The target is a BolA family protein from Candidatus Bealeia paramacronuclearis: MKKIHSKMPMREKIEKKLKTALDPQSLEVIDESHLHQGHSGSKSSGETHYFVRIGSAVFKNMNRIQQHRKVYEVLERELQSGVHALRIEVIAEA

The starting binder is a nanobody: QVQLQESGGGLVQPGGSLRLSCAASGLISRFNFMSWYRQAPGKERELVATTLRLDGFTQYADSVKGRFTISRDNAKNTVSLQMNSLKPEDTAVYYCNLLELVGGKWYDYWGQGTQVTVSS

Structure prediction before any mutation:
Amino acid sequence: MKKIHSKMPMREKIEKKLKTALDPQSLEVIDESHLHQGHSGSKSSGETHYFVRIGSAVFKNMNRIQQHRKVYEVLERELQSGVHALRIEVIAEA
Amino acid sequence: QVQLQESGGGLVQPGGSLRLSCAASGLISRFNFMSWYRQAPGKERELVATTLRLDGFTQYADSVKGRFTISRDNAKNTVSLQMNSLKPEDTAVYYCNLLELVGGKWYDYWGQGTQVTVSS
Repeated sequence: MKKIHSKMPMREKIEKKLKTALDPQSLEVIDESHLHQGHSGSKSSGETHYFVRIGSAVFKNMNRIQQHRKVYEVLERELQSGVHALRIEVIAEA
Repeated sequence: QVQLQESGGGLVQPGGSLRLSCAASGLISRFNFMSWYRQAPGKERELVATTLRLDGFTQYADSVKGRFTISRDNAKNTVSLQMNSLKPEDTAVYYCNLLELVGGKWYDYWGQGTQVTVSS
């Protein structure tokens, strides 16, 4: 397997990390960067604003703030390195 | 070290309105969560409203939904709470709270609080 400046899209990085850490039954990761073009501090590449829709047993007995904190903890490195904003919808696990 | 200062509290009659404001000594754009809490005498501090850095997301305590609105203004570096249709039960000290994630840990910053009194 050849690994050359692996340019895994940020969306895929986020998806992989959430799958590994939270074992979700339902996961959707959407790049919303196009909705924020021209805002102060934007970088040239996009990949700065994401929406995550996620359902996971990990969120059982967590309130919404605790759920958001948990996702932010998993993605801290991405939030520090290129992701400027993260919008989260937690889906109830049936 | 970030310092927070709330303002806009006071005495108001039931049905009245107040707008609270929270000024920060550092840029509010660096924080992941911006919230208002309140604490009535003899009670535990409770969450009133939260907003994230992302546009459009807010969360409110059930007791204030439809009456209170949290907002932020990055240009003015403030977080605000518009409180309408105030009730005596809203009487409390209101605190601004900002959260930052650093190295896997959450750090809270709190203001000194501003008193809101709703009485006939």

The site on the target combines a helical stretch, including Arg64, Ile65, His68, Arg69, Tyr72, Glu73, Glu76, Leu79 and Gln80, with a loop at Val83 and His84 and a strand from Ala85 to Arg87. Numbering is sequential along each chain and follows no antibody scheme. Every structure and effect on binding here is a computed estimate, plausible but unmeasured.

The first candidate changes the binder's Leu52 to Tyr and Gln59 to Leu in CDR2, and Leu101 to Val in CDR3. The starting design cannot be placed reliably on the target, so the old contacts are unknown. The combination is likely a setback. Its placement is also uncertain, leaving no structural explanation, and it is dropped.

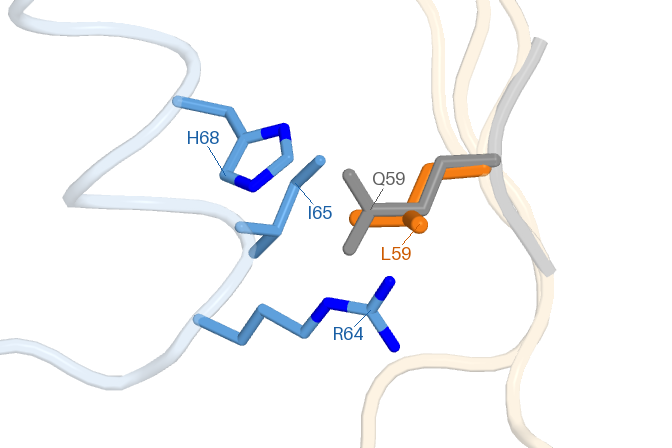
Gln59 to Leu near target Arg64, Ile65 and His68, with the old side chain gray, the new one orange and target residues blue. The close-ups each come from a single predicted structure, whose polar contacts are dashed; only those that persist from model to model count as bonds in the text.

Next comes Gly103 to Arg in CDR3, again with no known contacts. With this edit, the binder is predicted to bind about as before. It still finds no clear position, and the starting design stays.

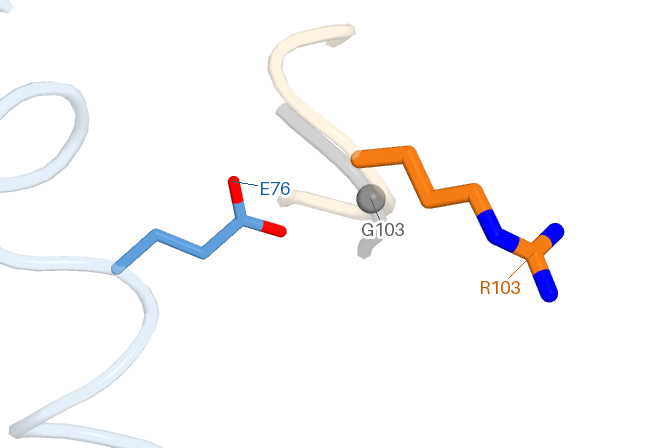
Gly103 to Arg near target Glu76.

The next candidate combines Asn32 to Asp in CDR1 with Asp55 to Ser and Gly56 to Asp in CDR2, none of which has a known partner. In this model, the edits appear to leave the binder better at binding the target. A defined complex emerges: Asp32 rests against target Tyr72, Ser55 grazes target Leu86, and Asp56 makes no lasting contact. Shifting the negative charge along CDR2 may help that loop approach the strand, but no edit can be credited alone. This becomes the best design so far.

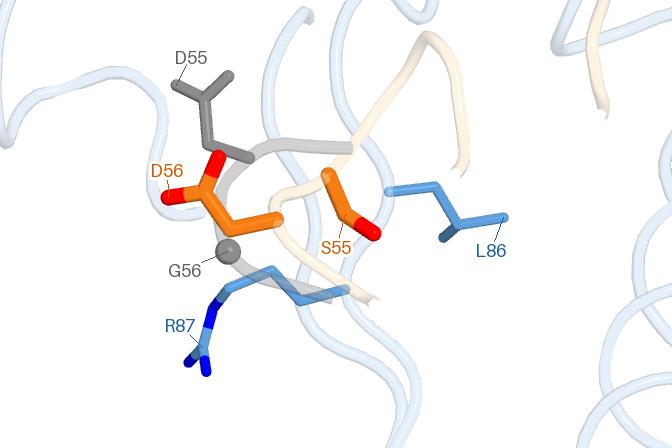
Asp55 to Ser and Gly56 to Asp near target Leu86 and Arg87.

Leu101 to Pro replaces a CDR3 side chain lying against target Tyr72, Glu73 and Glu76. The edit is likely a setback. The binder no longer docks convincingly, perhaps because proline shortens the side chain's reach and constrains the loop. Leucine stays.

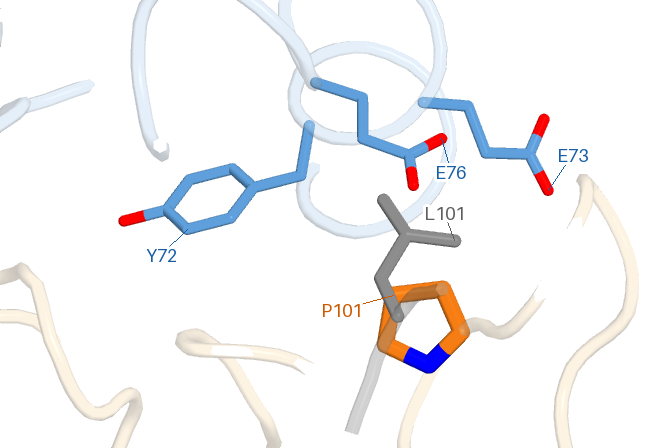
Leu101 to Pro near target Tyr72, Glu73 and Glu76.

Arg53 to Ser alters a CDR2 residue with no consistent target contact. Once serine is in place, the binder is expected to bind much as before. Its backbone hydrogen-bonds to target Tyr72, and binder Asp56 gains a salt bridge to target Arg87, while binder Phe33 leaves target His68. Such gains and losses may cancel, and the edit is not kept.

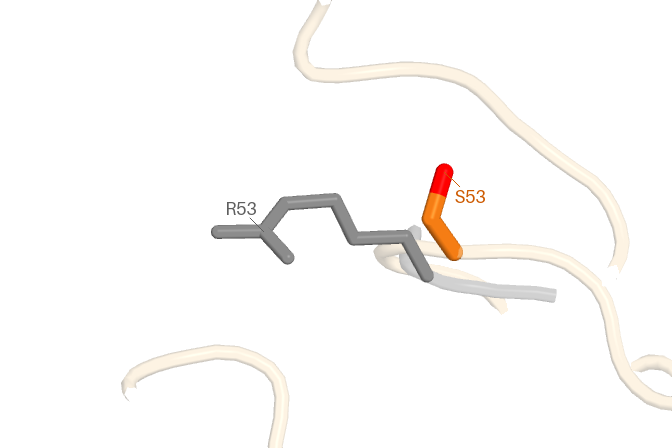
Arg53 to Ser, with no target residue close enough to draw.

Phe33 to Tyr, Thr50 to Lys and Leu54 to Trp come together. In CDR1, Phe33 touches target Ile65, His68, Arg69 and Tyr72. In CDR2, Thr50 meets target Ile65, while Leu54 touches target Tyr72 and Ala85 and pairs its backbone with that of target Leu86. In this model, the edits appear to leave the binder far worse at binding. No reliable complex remains, and they are discarded. Extra bulk or a charge beside nonpolar Ile65 could be responsible.

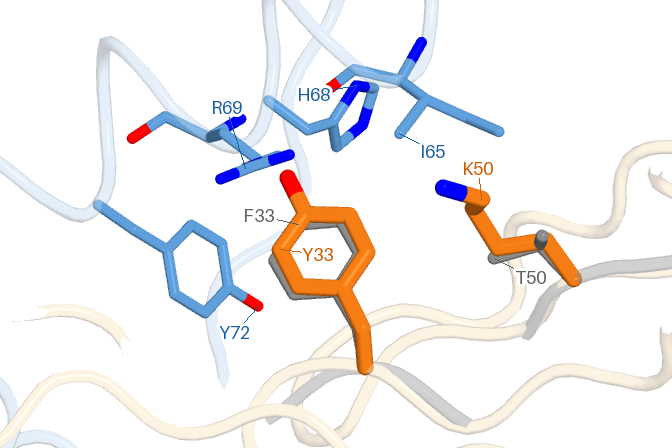
Phe33 to Tyr and Thr50 to Lys near target Ile65, His68, Arg69 and Tyr72.

Trp106 to Glu replaces a CDR3 ring that covers target Arg69, Tyr72 and Glu73 and hydrogen-bonds to Glu73. It is likely a major setback. The binder loses its defined position, plausibly because glutamate gives up a broad packing surface and brings negative charge toward Glu73. Tryptophan stays.

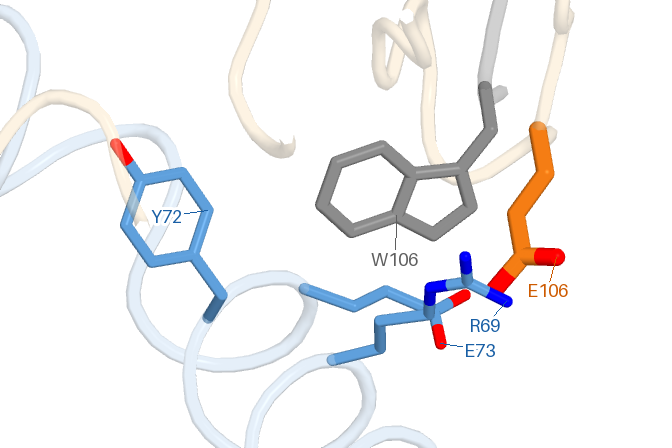
Trp106 to Glu near target Arg69, Tyr72 and Glu73.

Another candidate changes Leu52 to Val, Leu54 to Arg and Leu101 to Asp. All three leucines touch target Tyr72. Leu52 also meets target His68, Leu54 the strand, and Leu101 target Glu73 and Glu76. With these edits, the binder is predicted to bind much more loosely. Its placement becomes uncertain, and the set is dropped. Lost nonpolar cover over Tyr72 and repulsion between acids are both possible causes.

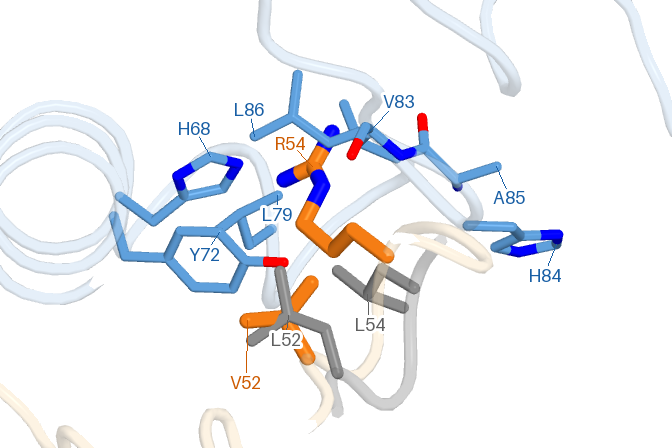
Leu52 to Val and Leu54 to Arg near target His68, Tyr72, Leu79 and Val83 through Leu86.

Phe31 to Asn changes a CDR1 residue that has no regular partner on the target. In this model, it appears to leave the binder better at binding. Asn31 settles against target Tyr72 and Leu79, binder Ser29 and Arg30 gain hydrogen bonds to target Gln80, and the backbone of binder Arg53 bonds to target Tyr72. Some packing by binder Phe33 and Leu54 is lost, but the smaller, polar residue may let CDR1 lie closer to the helix. The edit is carried forward.

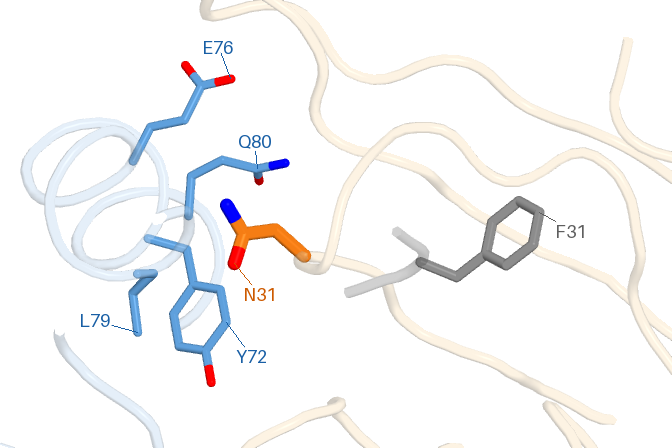
Phe31 to Asn near target Tyr72, Glu76, Leu79 and Gln80.

Asp32 to Asn restores the starting residue at a CDR1 position that now lacks a persistent contact. It is likely an improvement. Asn32 has no steady partner either, although contact with target Leu79 passes from binder Asn31 to Leu54. The contacts do not explain the gain, but removing a negative charge may suit a helix bearing Glu73 and Glu76. This is now the best design so far.

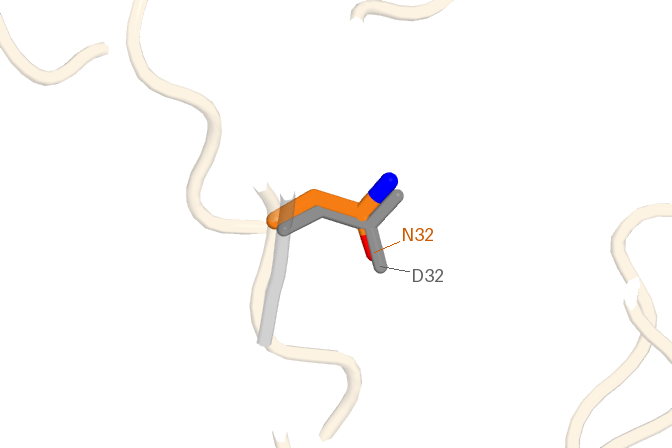
Asp32 to Asn, with no target residue close enough to draw.

Ser55 to Asn edits a CDR2 residue that now hydrogen-bonds to the backbone of target Leu86. Once asparagine is in place, predicted binding is much looser. Asn55 keeps the bond and adds packing against Leu86, but binder Arg30 and Arg53 lose hydrogen bonds to target Gln80 and Tyr72, and Leu54 leaves target His84. The larger side chain seems to fit locally at its neighbours' expense, so serine stays.

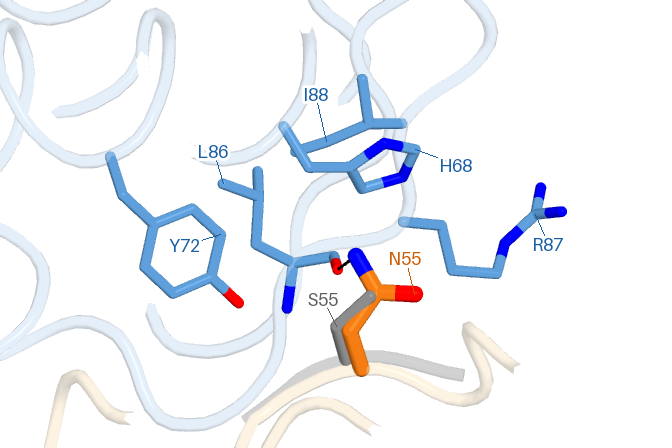
Ser55 to Asn near target His68, Tyr72, Leu86, Arg87 and Ile88.

Leu54 to Asn replaces a CDR2 residue that touches target Leu79 and His84 and pairs backbones with target Leu86. In this model, binding appears no better or worse. Asn54 loses Leu79 but keeps the other contacts, and binder Asp56 gains a salt bridge to target Arg87. The backbone pairing may matter more here than a nonpolar side chain. The edit is not carried forward.

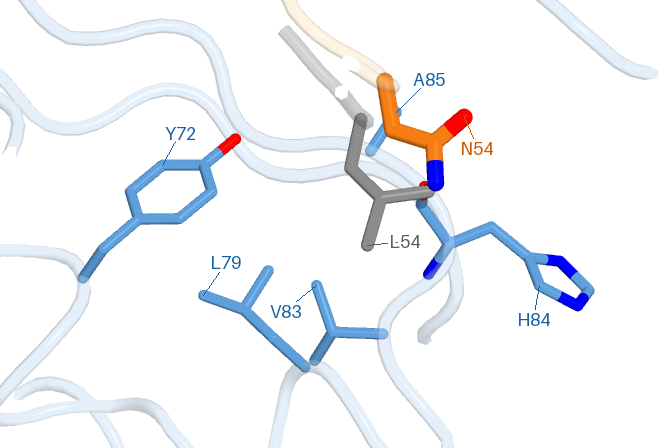
Leu54 to Asn near target Tyr72, Leu79, Val83, His84 and Ala85.

Thr50 to Tyr and Phe57 to Leu in CDR2 accompany Gly104 to Leu in CDR3. Thr50 touches target Ile65, Phe57 spans target Arg64, Ile65 and His68, and the Gly104 backbone bonds to target Glu76. The combination is likely a major setback. It yields no dependable complex and is dropped. Crowding, the lost ring or a strained CDR3 turn could each contribute.

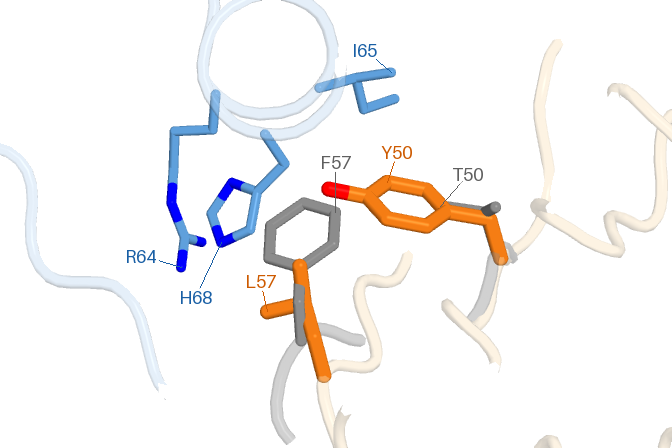
Thr50 to Tyr and Phe57 to Leu near target Arg64, Ile65 and His68.

Leu52 to Thr alters the CDR2 side chain resting on target His68 and Tyr72. With threonine, the binder is expected to bind far more loosely. Thr52 only brushes Tyr72. Binder Asp56 gains a bond to target Leu86, but Asn31 leaves target Tyr72 and Arg30 loses its bonds to target Leu79 and Gln80. Leucine's longer nonpolar side chain probably helps seat CDR1 as well, and it stays.

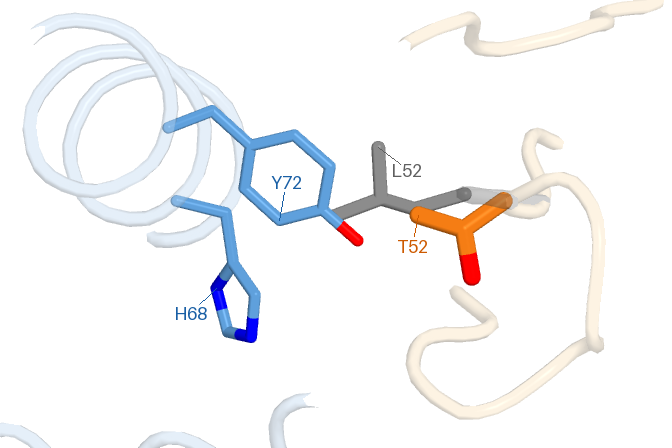
Leu52 to Thr near target His68 and Tyr72.

Ser55 to Lys revisits the residue bonded to the backbone of target Leu86. In this model, it appears to leave the binder much worse at binding. No clear docking survives, and serine is retained. As with asparagine, limited room beside the strand is a plausible cause.

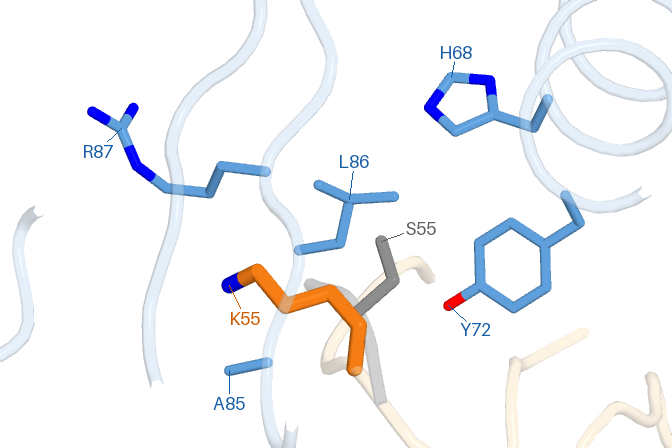
Ser55 to Lys near target His68, Tyr72, Ala85, Leu86 and Arg87.

Phe57 to Tyr adds a hydroxyl to the CDR2 ring lying across target Arg64, Ile65 and His68. It is likely a major setback. The binder cannot be placed reliably, so no contacts reveal why, though the hydroxyl may lack space or a hydrogen-bond partner. Phenylalanine stays.

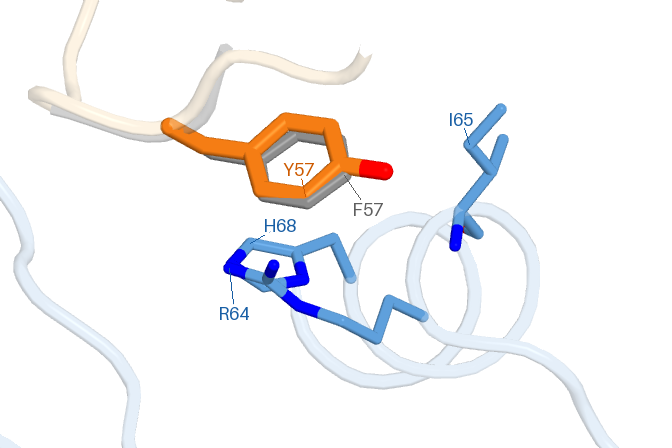
Phe57 to Tyr near target Arg64, Ile65 and His68.

Phe33 to Leu in CDR1 joins Leu99 to Val and Gly104 to Pro in CDR3. Phe33 touches target Ile65 and Arg69, Leu99 also meets Arg69, and the Gly104 backbone bonds to target Glu76. With these edits, predicted binding is far weaker. The complex becomes ill-defined, and the set is discarded. Smaller side chains may uncover Arg69, and proline cannot donate a backbone hydrogen bond, but these effects are not separated.

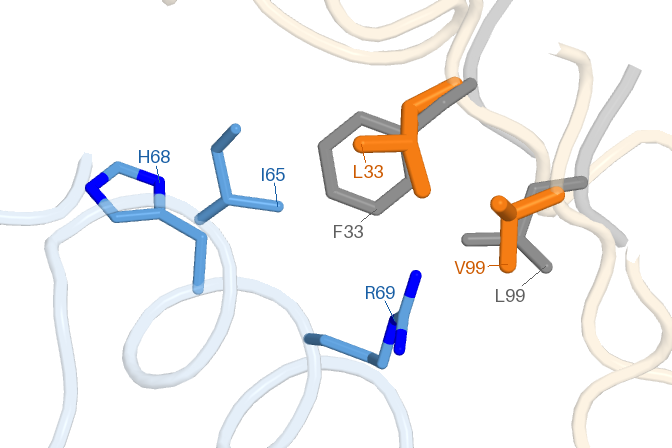
Phe33 to Leu and Leu99 to Val near target Ile65, His68 and Arg69.

Leu101 to Arg puts a positive charge where CDR3 meets target Tyr72, Glu73 and Glu76. In this model, it appears to leave the binder far worse at binding. Arg101 touches both glutamates and forms a salt bridge with Glu76, but it loses Tyr72, and contacts shift across CDR1 and CDR2. Charge pairing apparently cannot replace leucine's fit against the ring, and the edit is dropped.

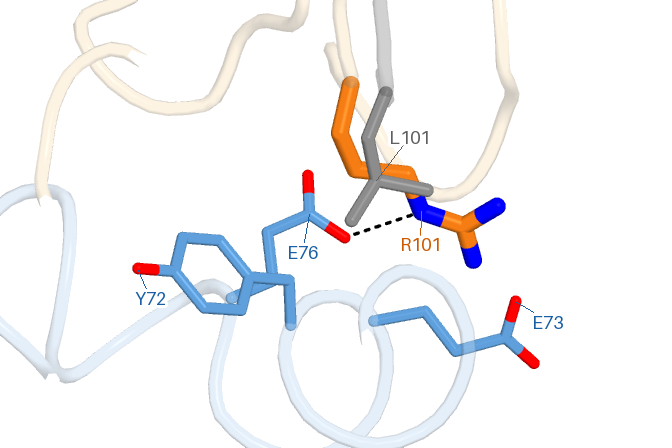
Leu101 to Arg near target Tyr72, Glu73 and Glu76.

Leu101 to Pro is tried again, now with binder Asn31 and Asn32 present and the leucine still touching target Tyr72, Glu73 and Glu76. It is likely a major setback. Docking again becomes uncertain, consistent with a need for leucine's nonpolar reach, and the edit is rejected.

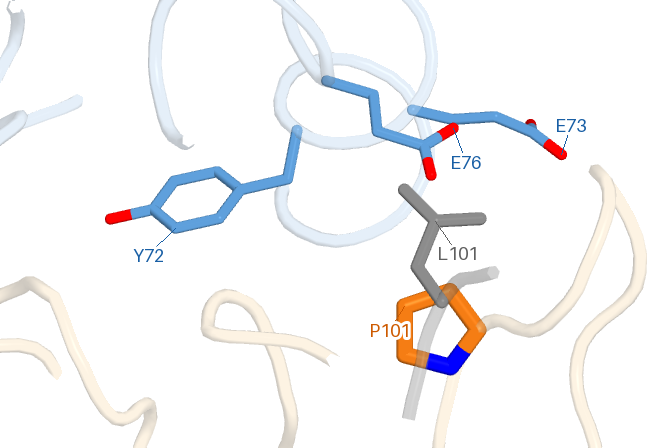
Leu101 to Pro beside target Tyr72, Glu73 and Glu76.

The best design overall carries Phe31 to Asn, Asp55 to Ser and Gly56 to Asp, with position 32 back at its original Asn. It has a confidently modelled interface and is predicted to bind far better than the start: QVQLQESGGGLVQPGGSLRLSCAASGLISRNNFMSWYRQAPGKERELVATTLRLSDFTQYADSVKGRFTISRDNAKNTVSLQMNSLKPEDTAVYYCNLLELVGGKWYDYWGQGTQVTVSS

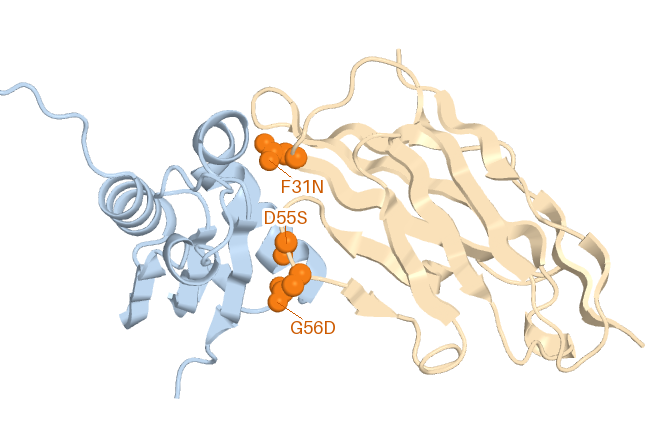
The final complex, with the target pale blue, the binder pale orange and side chains that differ from the start as orange spheres.

The predictions favor nonpolar and aromatic cover over the target's helix. Binder Leu52, Leu101 and Trp106 surround target Tyr72, while Phe57 lies over target Arg64, Ile65 and His68, and single edits support keeping all four. Binder Phe33, Thr50 and Leu99 extend that cover over target Ile65 and Arg69, although they are edited only in combinations.

Around this core, the predictions favor compact residues and hydrogen bonds involving the backbone. Binder Asn31 sits against target Tyr72, with Arg30 bonding to the backbone of target Leu79 and Gln80, and neutral Asn is preferred to Asp at binder position 32. Ser55 and the backbone of binder position 54 engage target Leu86, while the backbones of Gly103 and Gly104 meet target Glu76. Binder positions 53 and 54 offer some freedom, accepting Ser and Asn respectively. The edits to avoid in the binder are larger residues at 55, a ring hydroxyl at 57, proline at 101, and polar or charged replacements for Leu52, Leu101 or Trp106, even where a salt bridge can form.